The target is a carboxypeptidase regulatory-like domain-containing protein from Bacteroidota.

Target sequence: MNIPKSLSSLWRAKINRLVVAGLLSATTTVHAQSFTVAQKATFSKEQTMKLVTAGKSSIKGQAFARDNSNGLKGIAILNINKKQFAPPGTVVMLLPFTDYFKEWMEVSKKYGKQGKVVELPKEARECIRVTQVTDKEGHFEFSNLMPGQFLLYSSFGYEHTQHATEVVGRRDRYINNTYQGSSDIERHFSYGVNASAYVDKIVTIKTDGDVEQIKLKKTL

Starting nanobody, numbered sequentially along the chain: QVQLQESGGGLVQAGGSLRLSCAASGYTFSDYDMGWYRQAPGKEREFVAAIIFNILELYADSVKGRFTISRDNAKNTVYLQMNSLKPEDTAVYYCAAGVNLLTSPVYWGQGTQVTVSS

The two are predicted to dock like this:
Amino acid sequence: MNIPKSLSSLWRAKINRLVVAGLLSATTTVHAQSFTVAQKATFSKEQTMKLVTAGKSSIKGQAFARDNSNGLKGIAILNINKKQFAPPGTVVMLLPFTDYFKEWMEVSKKYGKQGKVVELPKEARECIRVTQVTDKEGHFEFSNLMPGQFLLYSSFGYEHTQHATEVVGRRDRYINNTYQGSSDIERHFSYGVNASAYVDKIVTIKTDGDVEQIKLKKTL
Amino acid sequence: QVQLQESGGGLVQAGGSLRLSCAASGYTFSDYDMGWYRQAPGKEREFVAAIIFNILELYADSVKGRFTISRDNAKNTVYLQMNSLKPEDTAVYYCAAGVNLLTSPVYWGQGTQVTVSS
């Protein structure tokens, strides 16, 4: 898996891999536990809600995946680098990326290695915003943001193209009845495989009133 | 393979309550959103509620404030607490799982009937 190297990719991988790892490691049925952990960073609901609701800034984004696999050894693949847009209605999450939420992600990674799920308190969850993709090109928007950092996250299904090659014959070449060599005759075919995209991005707004245009994407 | 099994449906008078359960097997909760859809006779299946991104509860406007989704990770089970039930809540309720439940449900339960009499 070509996982992004950002901090948010570690958080996504922890959440998704925690449940999968628990399932794969348990022939005797082990379920993930969830609990709350006391954090060092303080949480202010009032300040955090202002960050996500009381500003003049916006993030305008486009969510998609690209299928960059394939193209080995002279195979022309029509779907290479084609954007696979998040469909209309896809939910996108915006998380205020304050010290409190950064710590929660770090603590969640630590306990995720033990098969435990660290919950956010209800008041912290209430500061997380959601929106939906509004068109066939994966566009979404969060408005009324103050300057600060934000983690955007989404997931959606897309079709990933798989390719296969089969040798079905050989071609012999002659010039003036003299053998020049042989080459394989290949049959190429492709087929769709359903896949999931898990996409995230940390966005920084420096000045109130800014409009940040971003790509929320998966490559490969 | 993921399997979803609903329970807890039945007949209830308007204003009453029911709690639906969905037991899941063959996967763990963090790979998928989990939630509930419903289908009334002659209508398309519609979204009701989900736990999304493992941390957020999402509700259809028609049920917000009356329905509560929750989960018990130890039992691998998702619940739908339905309060202040109305005759228009009458439907077959389906447990669903998917990568983004509003657009990509992948697994469905068999459904459980909820009937709300006036």

All the structures and outcomes described here are model predictions, and none comes from an experiment.

Round 1 makes S30T in CDR1, and the calculation rates it about level with the starting design. The binder's Ser30 only grazes target Asn16. Threonine keeps the hydroxyl and adds a methyl group, but finds no lasting contact as the pose shifts, so there seems to be little at stake here. The starting design remains the parent.

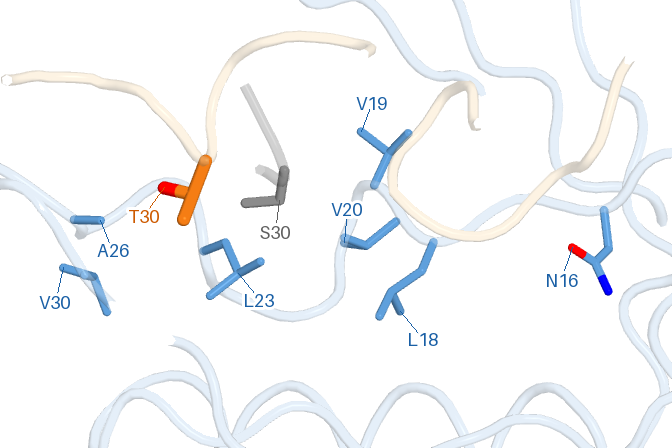
S30T near target Asn16, Leu18 and Val19, with the old side chain in gray, the new one in orange and target residues in blue. In every panel, a dashed line is a polar contact in that particular model; a bond that most other predictions lack is treated as absent in the text.

Round 2 tries F53L in CDR2, which is strongly disfavored by the calculation. In the parent, Phe53 lies against a largely hydrophobic patch of target strand residues: Val91, Met93, Tyr153 and Ser154. With leucine, the nanobody cannot be placed reliably. Hydrophobicity alone is apparently insufficient, and the patch may need the broad, flat ring.

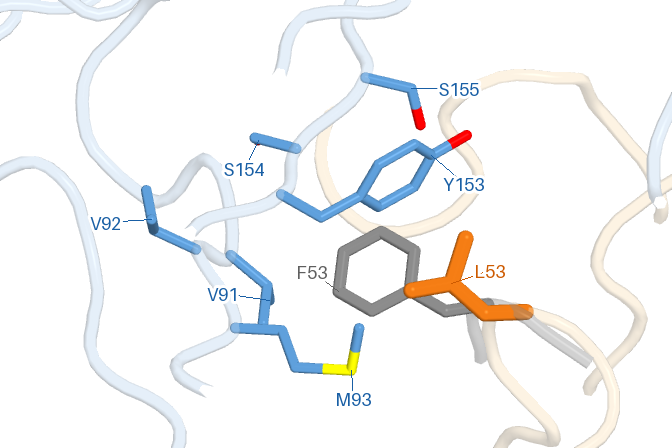
F53L laid onto the parent's pose, with target Val91, Met93, Tyr153 and Ser154.

With D31N in CDR1, round 3 sees the modelled interface deteriorate sharply. The binder's Asp31 hydrogen-bonds through its backbone to target Tyr198, while the variant has no dependable pose. Asparagine could offer the same backbone bond, so that contact does not explain the result. The lost negative charge may matter, although no salt bridge is seen.

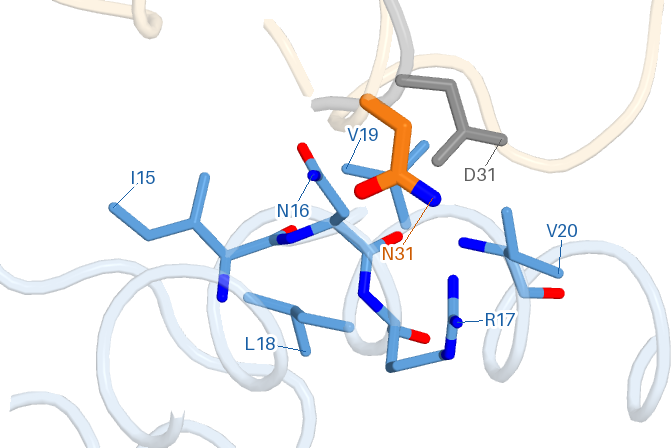
D31N superimposed on the parent's pose, near target Asn16, Arg17 and Leu18.

Round 4 combines Y27L+D31N in CDR1 and is far inferior by the score. The binder's Tyr27 has no stable contact to lose, yet the complex again cannot be modelled with confidence. D31N does that alone, so all we learn about Leu27 is that it fails to rescue it.

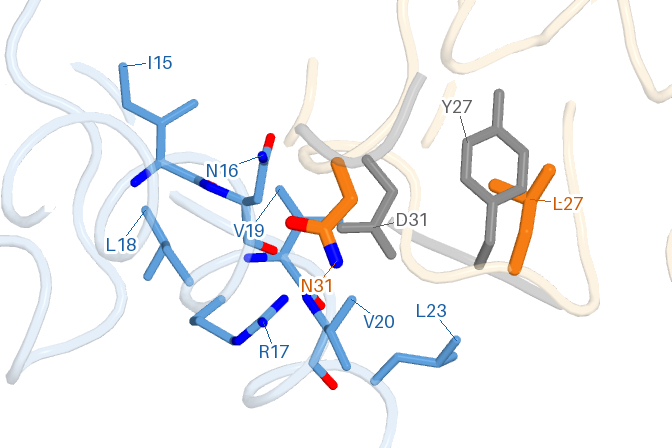
Y27L+D31N laid onto the parent's pose, with target Asn16, Arg17, Val20 and Leu23.

Round 5 pairs M34I+I52V, in CDR1 and CDR2, and the modelled interface improves. Binder position 34 makes no lasting target contact before or after, and shortening Ile52 removes its contact with target Val91. The pose shifts, however, bringing the binder's Leu58 against target Val91 and its Phe53 against target Val92. The pair may let CDR2 settle better on this hydrophobic strand, though neither substitution can be credited separately. Both go into the new parent.

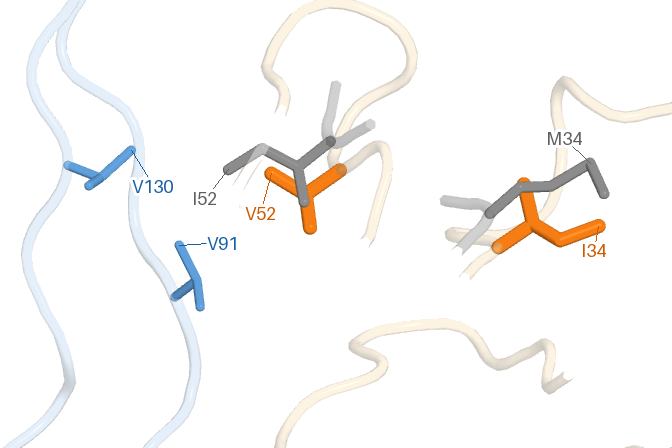
M34I+I52V, shown with target Val91 and Val130.

In round 6, L102W in CDR3 makes the modelled interaction much weaker. Tryptophan rests on target Val91 just as leucine does, but the nanobody moves and its Leu58 loses contact with that same valine. The bulky indole plausibly fits poorly at a spot shared by several binder side chains.

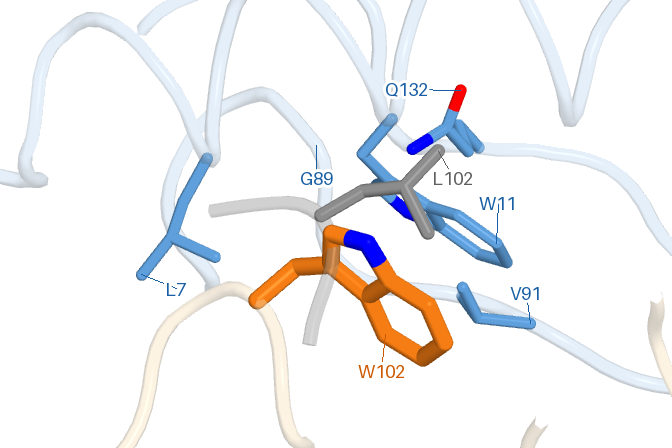
L102W beside target Gly89, Val91 and Gln132.

Round 7 tests I55T in CDR2, and the result is far inferior by the score. The parent's Ile55 leans on target Met93, whereas the threonine variant yields no trustworthy pose. Threonine keeps the branched shape but is smaller and more polar, probably a poor match for the greasy methionine side chain.

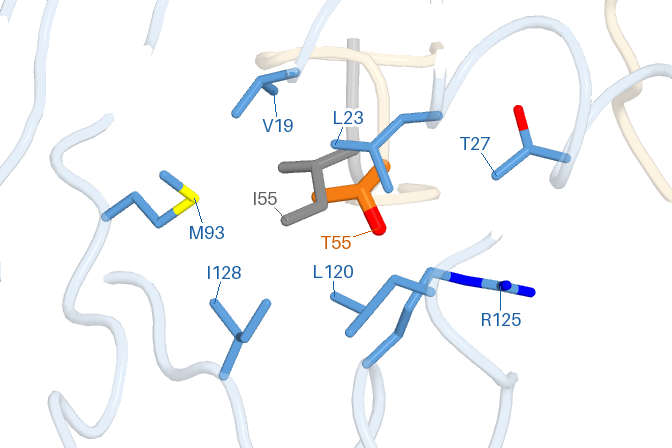
I55T overlaid on the parent's pose, with target Met93, Arg125 and Ile128.

Round 8 brings E57N+N100H, a pair heavily disfavored by the calculation. In the parent, Glu57 of CDR2 forms a salt bridge with target Arg125. Asn100 of CDR3 sits against target Thr90 and Val91 and hydrogen-bonds to the backbone of Val91 and Ser155. The variant cannot be positioned with confidence. One substitution removes a charge and the other replaces a compact amide with a ring, so either or both could be responsible.

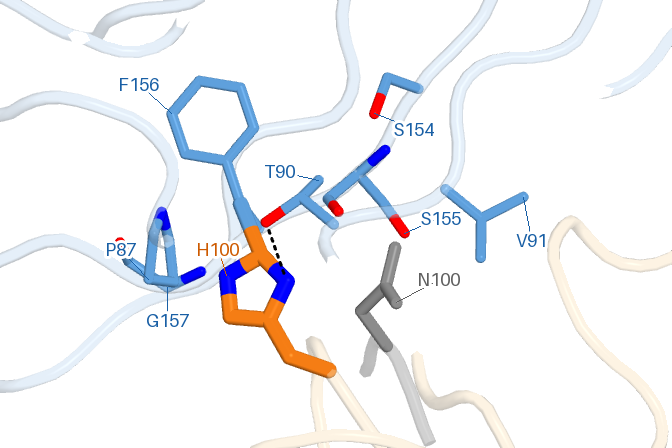
N100H among target Thr90, Val91, Ser154 and Ser155.

Round 9 introduces V106D in CDR3, and the modelled interaction gets stronger. Neither valine nor aspartate holds a contact with the target. As the pose adjusts, the backbone of binder Ile55 gains a hydrogen bond to target Arg125, while binder Phe53 leaves target Val92. The benefit looks indirect, and the contacts do not establish its cause. V106D joins M34I+I52V in the parent.

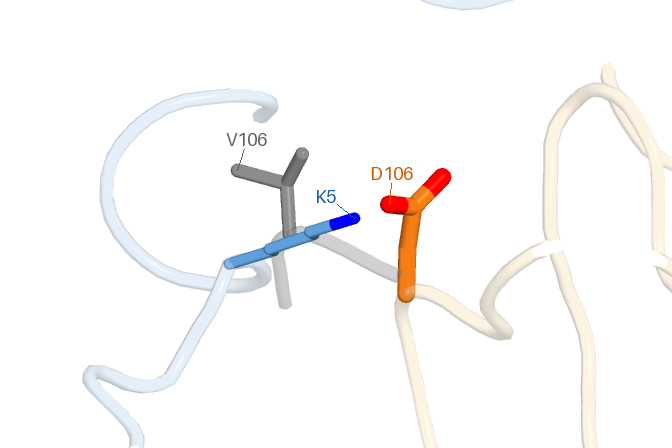
V106D, shown with target Lys5.

Round 10, F53R+L102M, is inferior to this parent by the score. The binder's Arg53 still touches target Met93 and Tyr153 and adds a hydrogen bond to Ser155, but gives up Val91 and Ser154. Its Met102 stays on target Val91. Elsewhere, binder Leu56 meets target Arg125, while the Ile55 bond to that arginine and the Leu58 contact with Val91 disappear. Arginine's long chain may only partly replace the ring, though the methionine could contribute too.

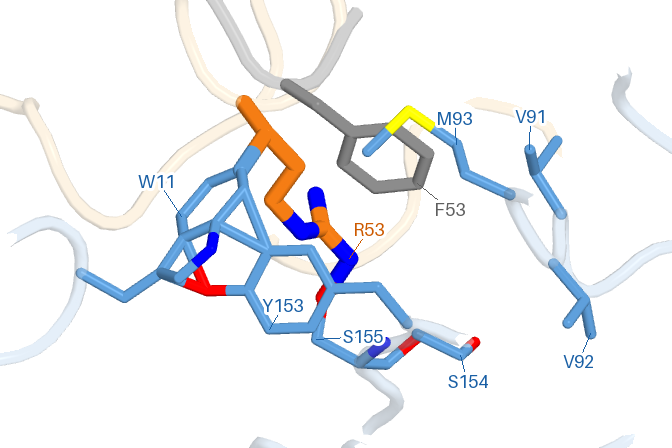
F53R with target Val91, Met93, Tyr153 and Ser155.

T28I in CDR1 leaves the score essentially unchanged in round 11. Binder position 28 has no persistent target contact with either side chain, so the added hydrophobic surface goes unused. The shifted pose also drops the bond between binder Ile55 and target Arg125, suggesting that this bond matters little by itself. The parent is kept.

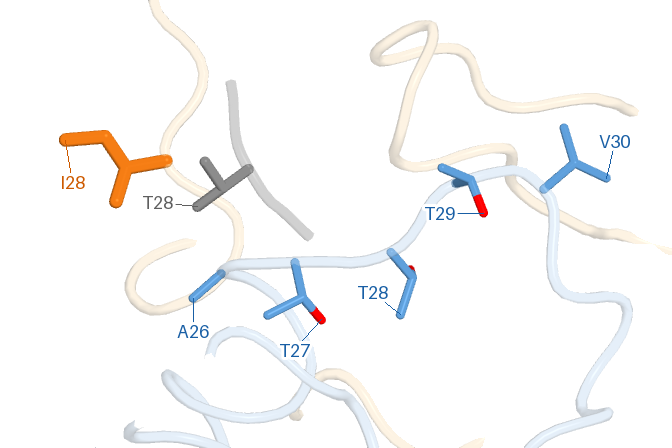
The binder's T28I near target Ala26, Thr27, Thr28 and Thr29.

Round 12 places V99Y in CDR3, and the modelled interface deteriorates. The parent's Val99 nestles against target Ser155, Phe156 and Ser196, with a hydrogen bond from its backbone to Ser155. Tyrosine retains Phe156 and Ser196 and reaches Gly157, but loses both interactions with Ser155. The binder's Ile55 also loses its bond to target Arg125. A likely reading is that compact valine lets the loop lie closer to the target strand.

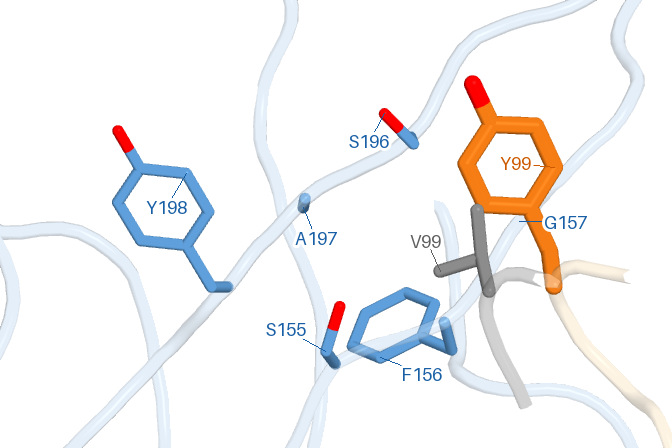
V99Y beside target Ser155, Phe156, Gly157 and Ser196.

The calculation disfavors E57D+L102F in round 13. The binder's Asp57 keeps its charge but, one carbon shorter, no longer bridges to target Arg125, while Phe102 remains on target Val91. The shifted pose also separates binder Ile55, Leu58 and framework Asn73 from their respective target partners Arg125, Val91 and Ser34. Extra bulk at 102 echoes round 6, but its effect cannot be separated from that of the shorter acid.

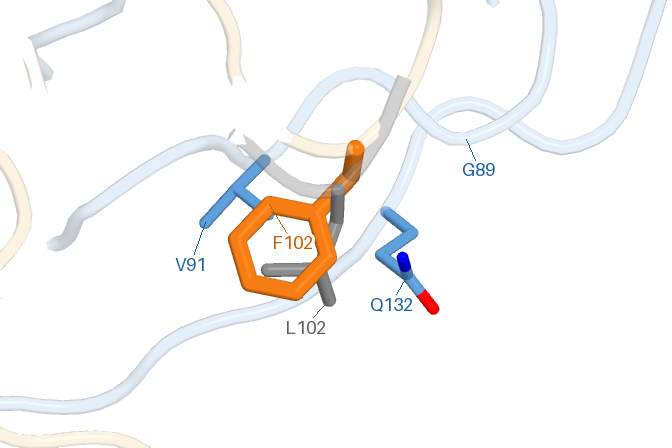
L102F next to target Gly89, Val91 and Gln132.

Round 14 makes L56Y+T103S, in CDR2 and CDR3, and scores about the same as the parent, which stays. Binder Tyr56 keeps target Ile128 and trades Met93 for Val130. Binder Ser103 preserves threonine's contacts with target Pro87, Gly89 and Thr90 and adds a hydrogen bond to Thr90. Meanwhile, target Arg125 loses its bonds to binder Ile55 and Glu57, and target Val91 loses binder Leu58. Gains may offset losses, or those lost contacts may be dispensable.

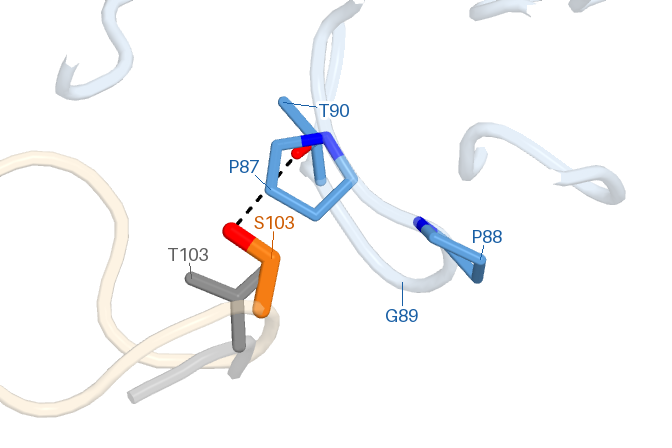
T103S alongside target Pro87, Pro88, Gly89 and Thr90.

In round 15, Y32F in CDR1 weakens the modelled interaction. Only a hydroxyl is removed, and neither ring engages the target consistently. The bond from binder Ile55 to target Arg125 goes, but that costs nothing evident in round 11, so the contacts leave this result unexplained. The hydroxyl might help organize the nanobody's own loops.

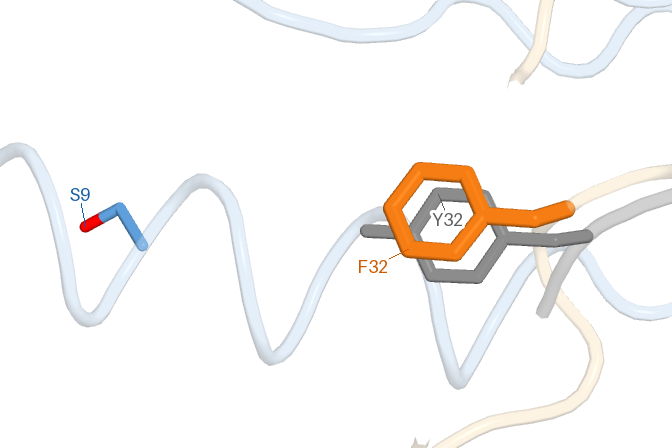
Y32F, shown with target Ser9.

Round 16 tries S104R in CDR3, which is neither favored nor disfavored by the calculation. The binder's Ser104 has no regular partner on the target, and arginine merely brushes target Gly157, forming no salt bridge. The pose shifts and binder Ile55 again loses its bond to target Arg125. The long side chain seems tolerated, but it is not carried forward.

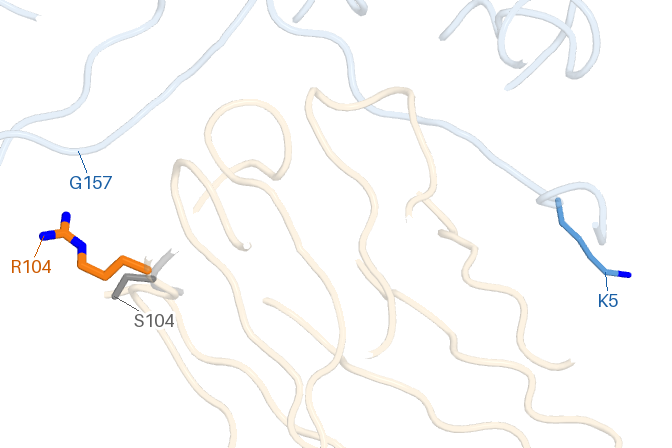
S104R near target Lys5 and Gly157.

With F53N+L58M in CDR2, the modelled interface deteriorates severely in round 17. The parent's Phe53 covers target Val91, Met93, Tyr153 and Ser154, and its Leu58 touches Val91 and Val130. No reliable arrangement emerges for the variant. Given round 2, a small polar amide in place of the ring is the likelier cause, although L58M is not tested alone.

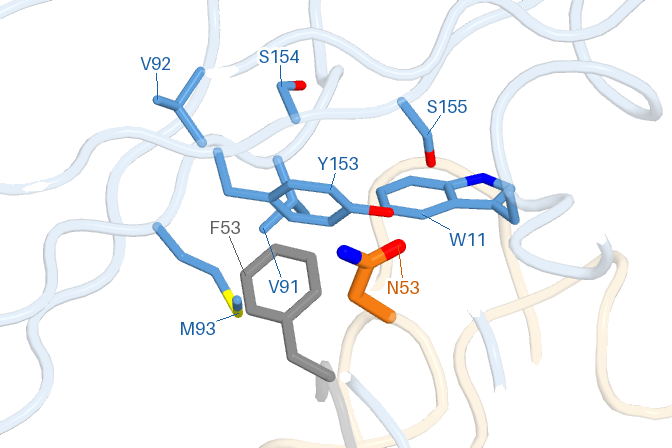
F53N with target Val91, Met93, Tyr153 and Ser154.

Round 18 combines F53S+N100L, and the modelled interaction becomes far weaker. The nanobody adopts a different pose, in which its Ser53 hydrogen-bonds to the backbone of target Leu23 and its Leu100 lies on target Tyr198. Serine cannot cover the patch that phenylalanine does, and leucine's side chain cannot make asparagine's bonds to the backbone of target Val91 and Ser155. Together, these losses probably leave too little to hold the parent's orientation.

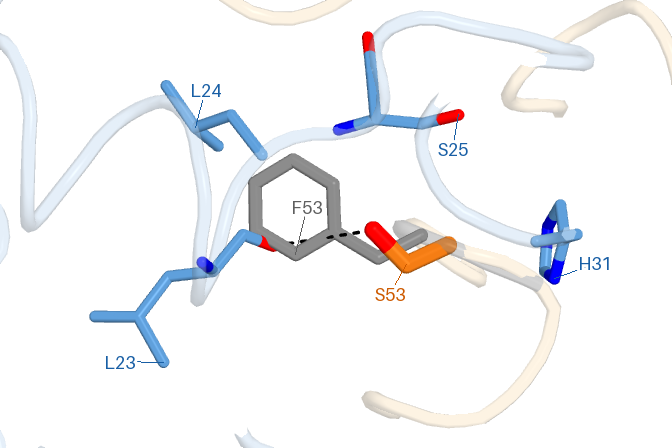
F53S with the old binder laid onto the new pose, near target Leu23, Leu24, Ser25 and His31.

The best design overall is the parent from round 9, carrying M34I+I52V+V106D. It is far superior to the start by the score, and its interface is predicted with confidence.

Final sequence: QVQLQESGGGLVQAGGSLRLSCAASGYTFSDYDIGWYRQAPGKEREFVAAIVFNILELYADSVKGRFTISRDNAKNTVYLQMNSLKPEDTAVYYCAAGVNLLTSPDYWGQGTQVTVSS

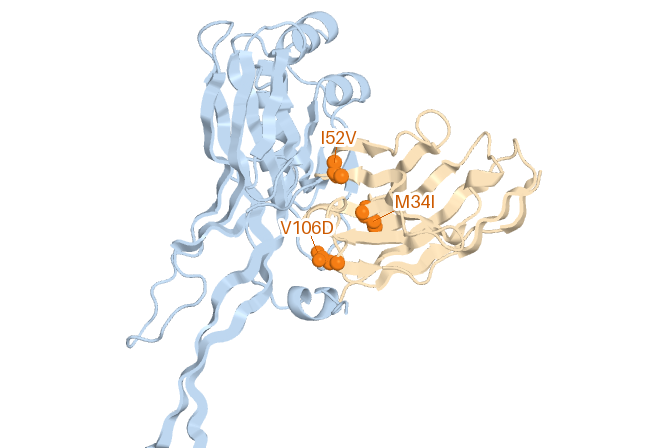
The whole final complex, with the target in pale blue, the binder in pale orange and the side chains of M34I+I52V+V106D as orange spheres.

For this target, the predictions favor a hydrophobic CDR2 spread over target Val91, Met93, Ile128, Val130 and Tyr153. The clearest preferences are phenylalanine at binder position 53 and a nonpolar side chain such as isoleucine at 55. The binder's Leu56 and Leu58 extend that surface and its Glu57 reaches target Arg125, though these contacts appear more negotiable.

In CDR3, the predictions favor compact side chains: valine at 99 against target Ser155 and Phe156, leucine at 102 on target Val91, and a small hydroxyl-bearing residue at 103 beside target Pro87 and Thr90. The binder's Asn100 looks worth keeping for its bonds to the target backbone, though it is only ever changed alongside another residue. In CDR1, Asp31 and Tyr32 are preferred even over close analogues, for reasons the contacts do not reveal.

The calculations argue against replacing the binder's ring at 53, making 55 polar, neutralizing 31, or putting large aromatics at 99 or 102. The favored substitutions, at 34 and 52 together and at 106, all end up without a lasting target contact. That suggests keeping the central contacts and adjusting the surrounding residues that may influence how the loops sit.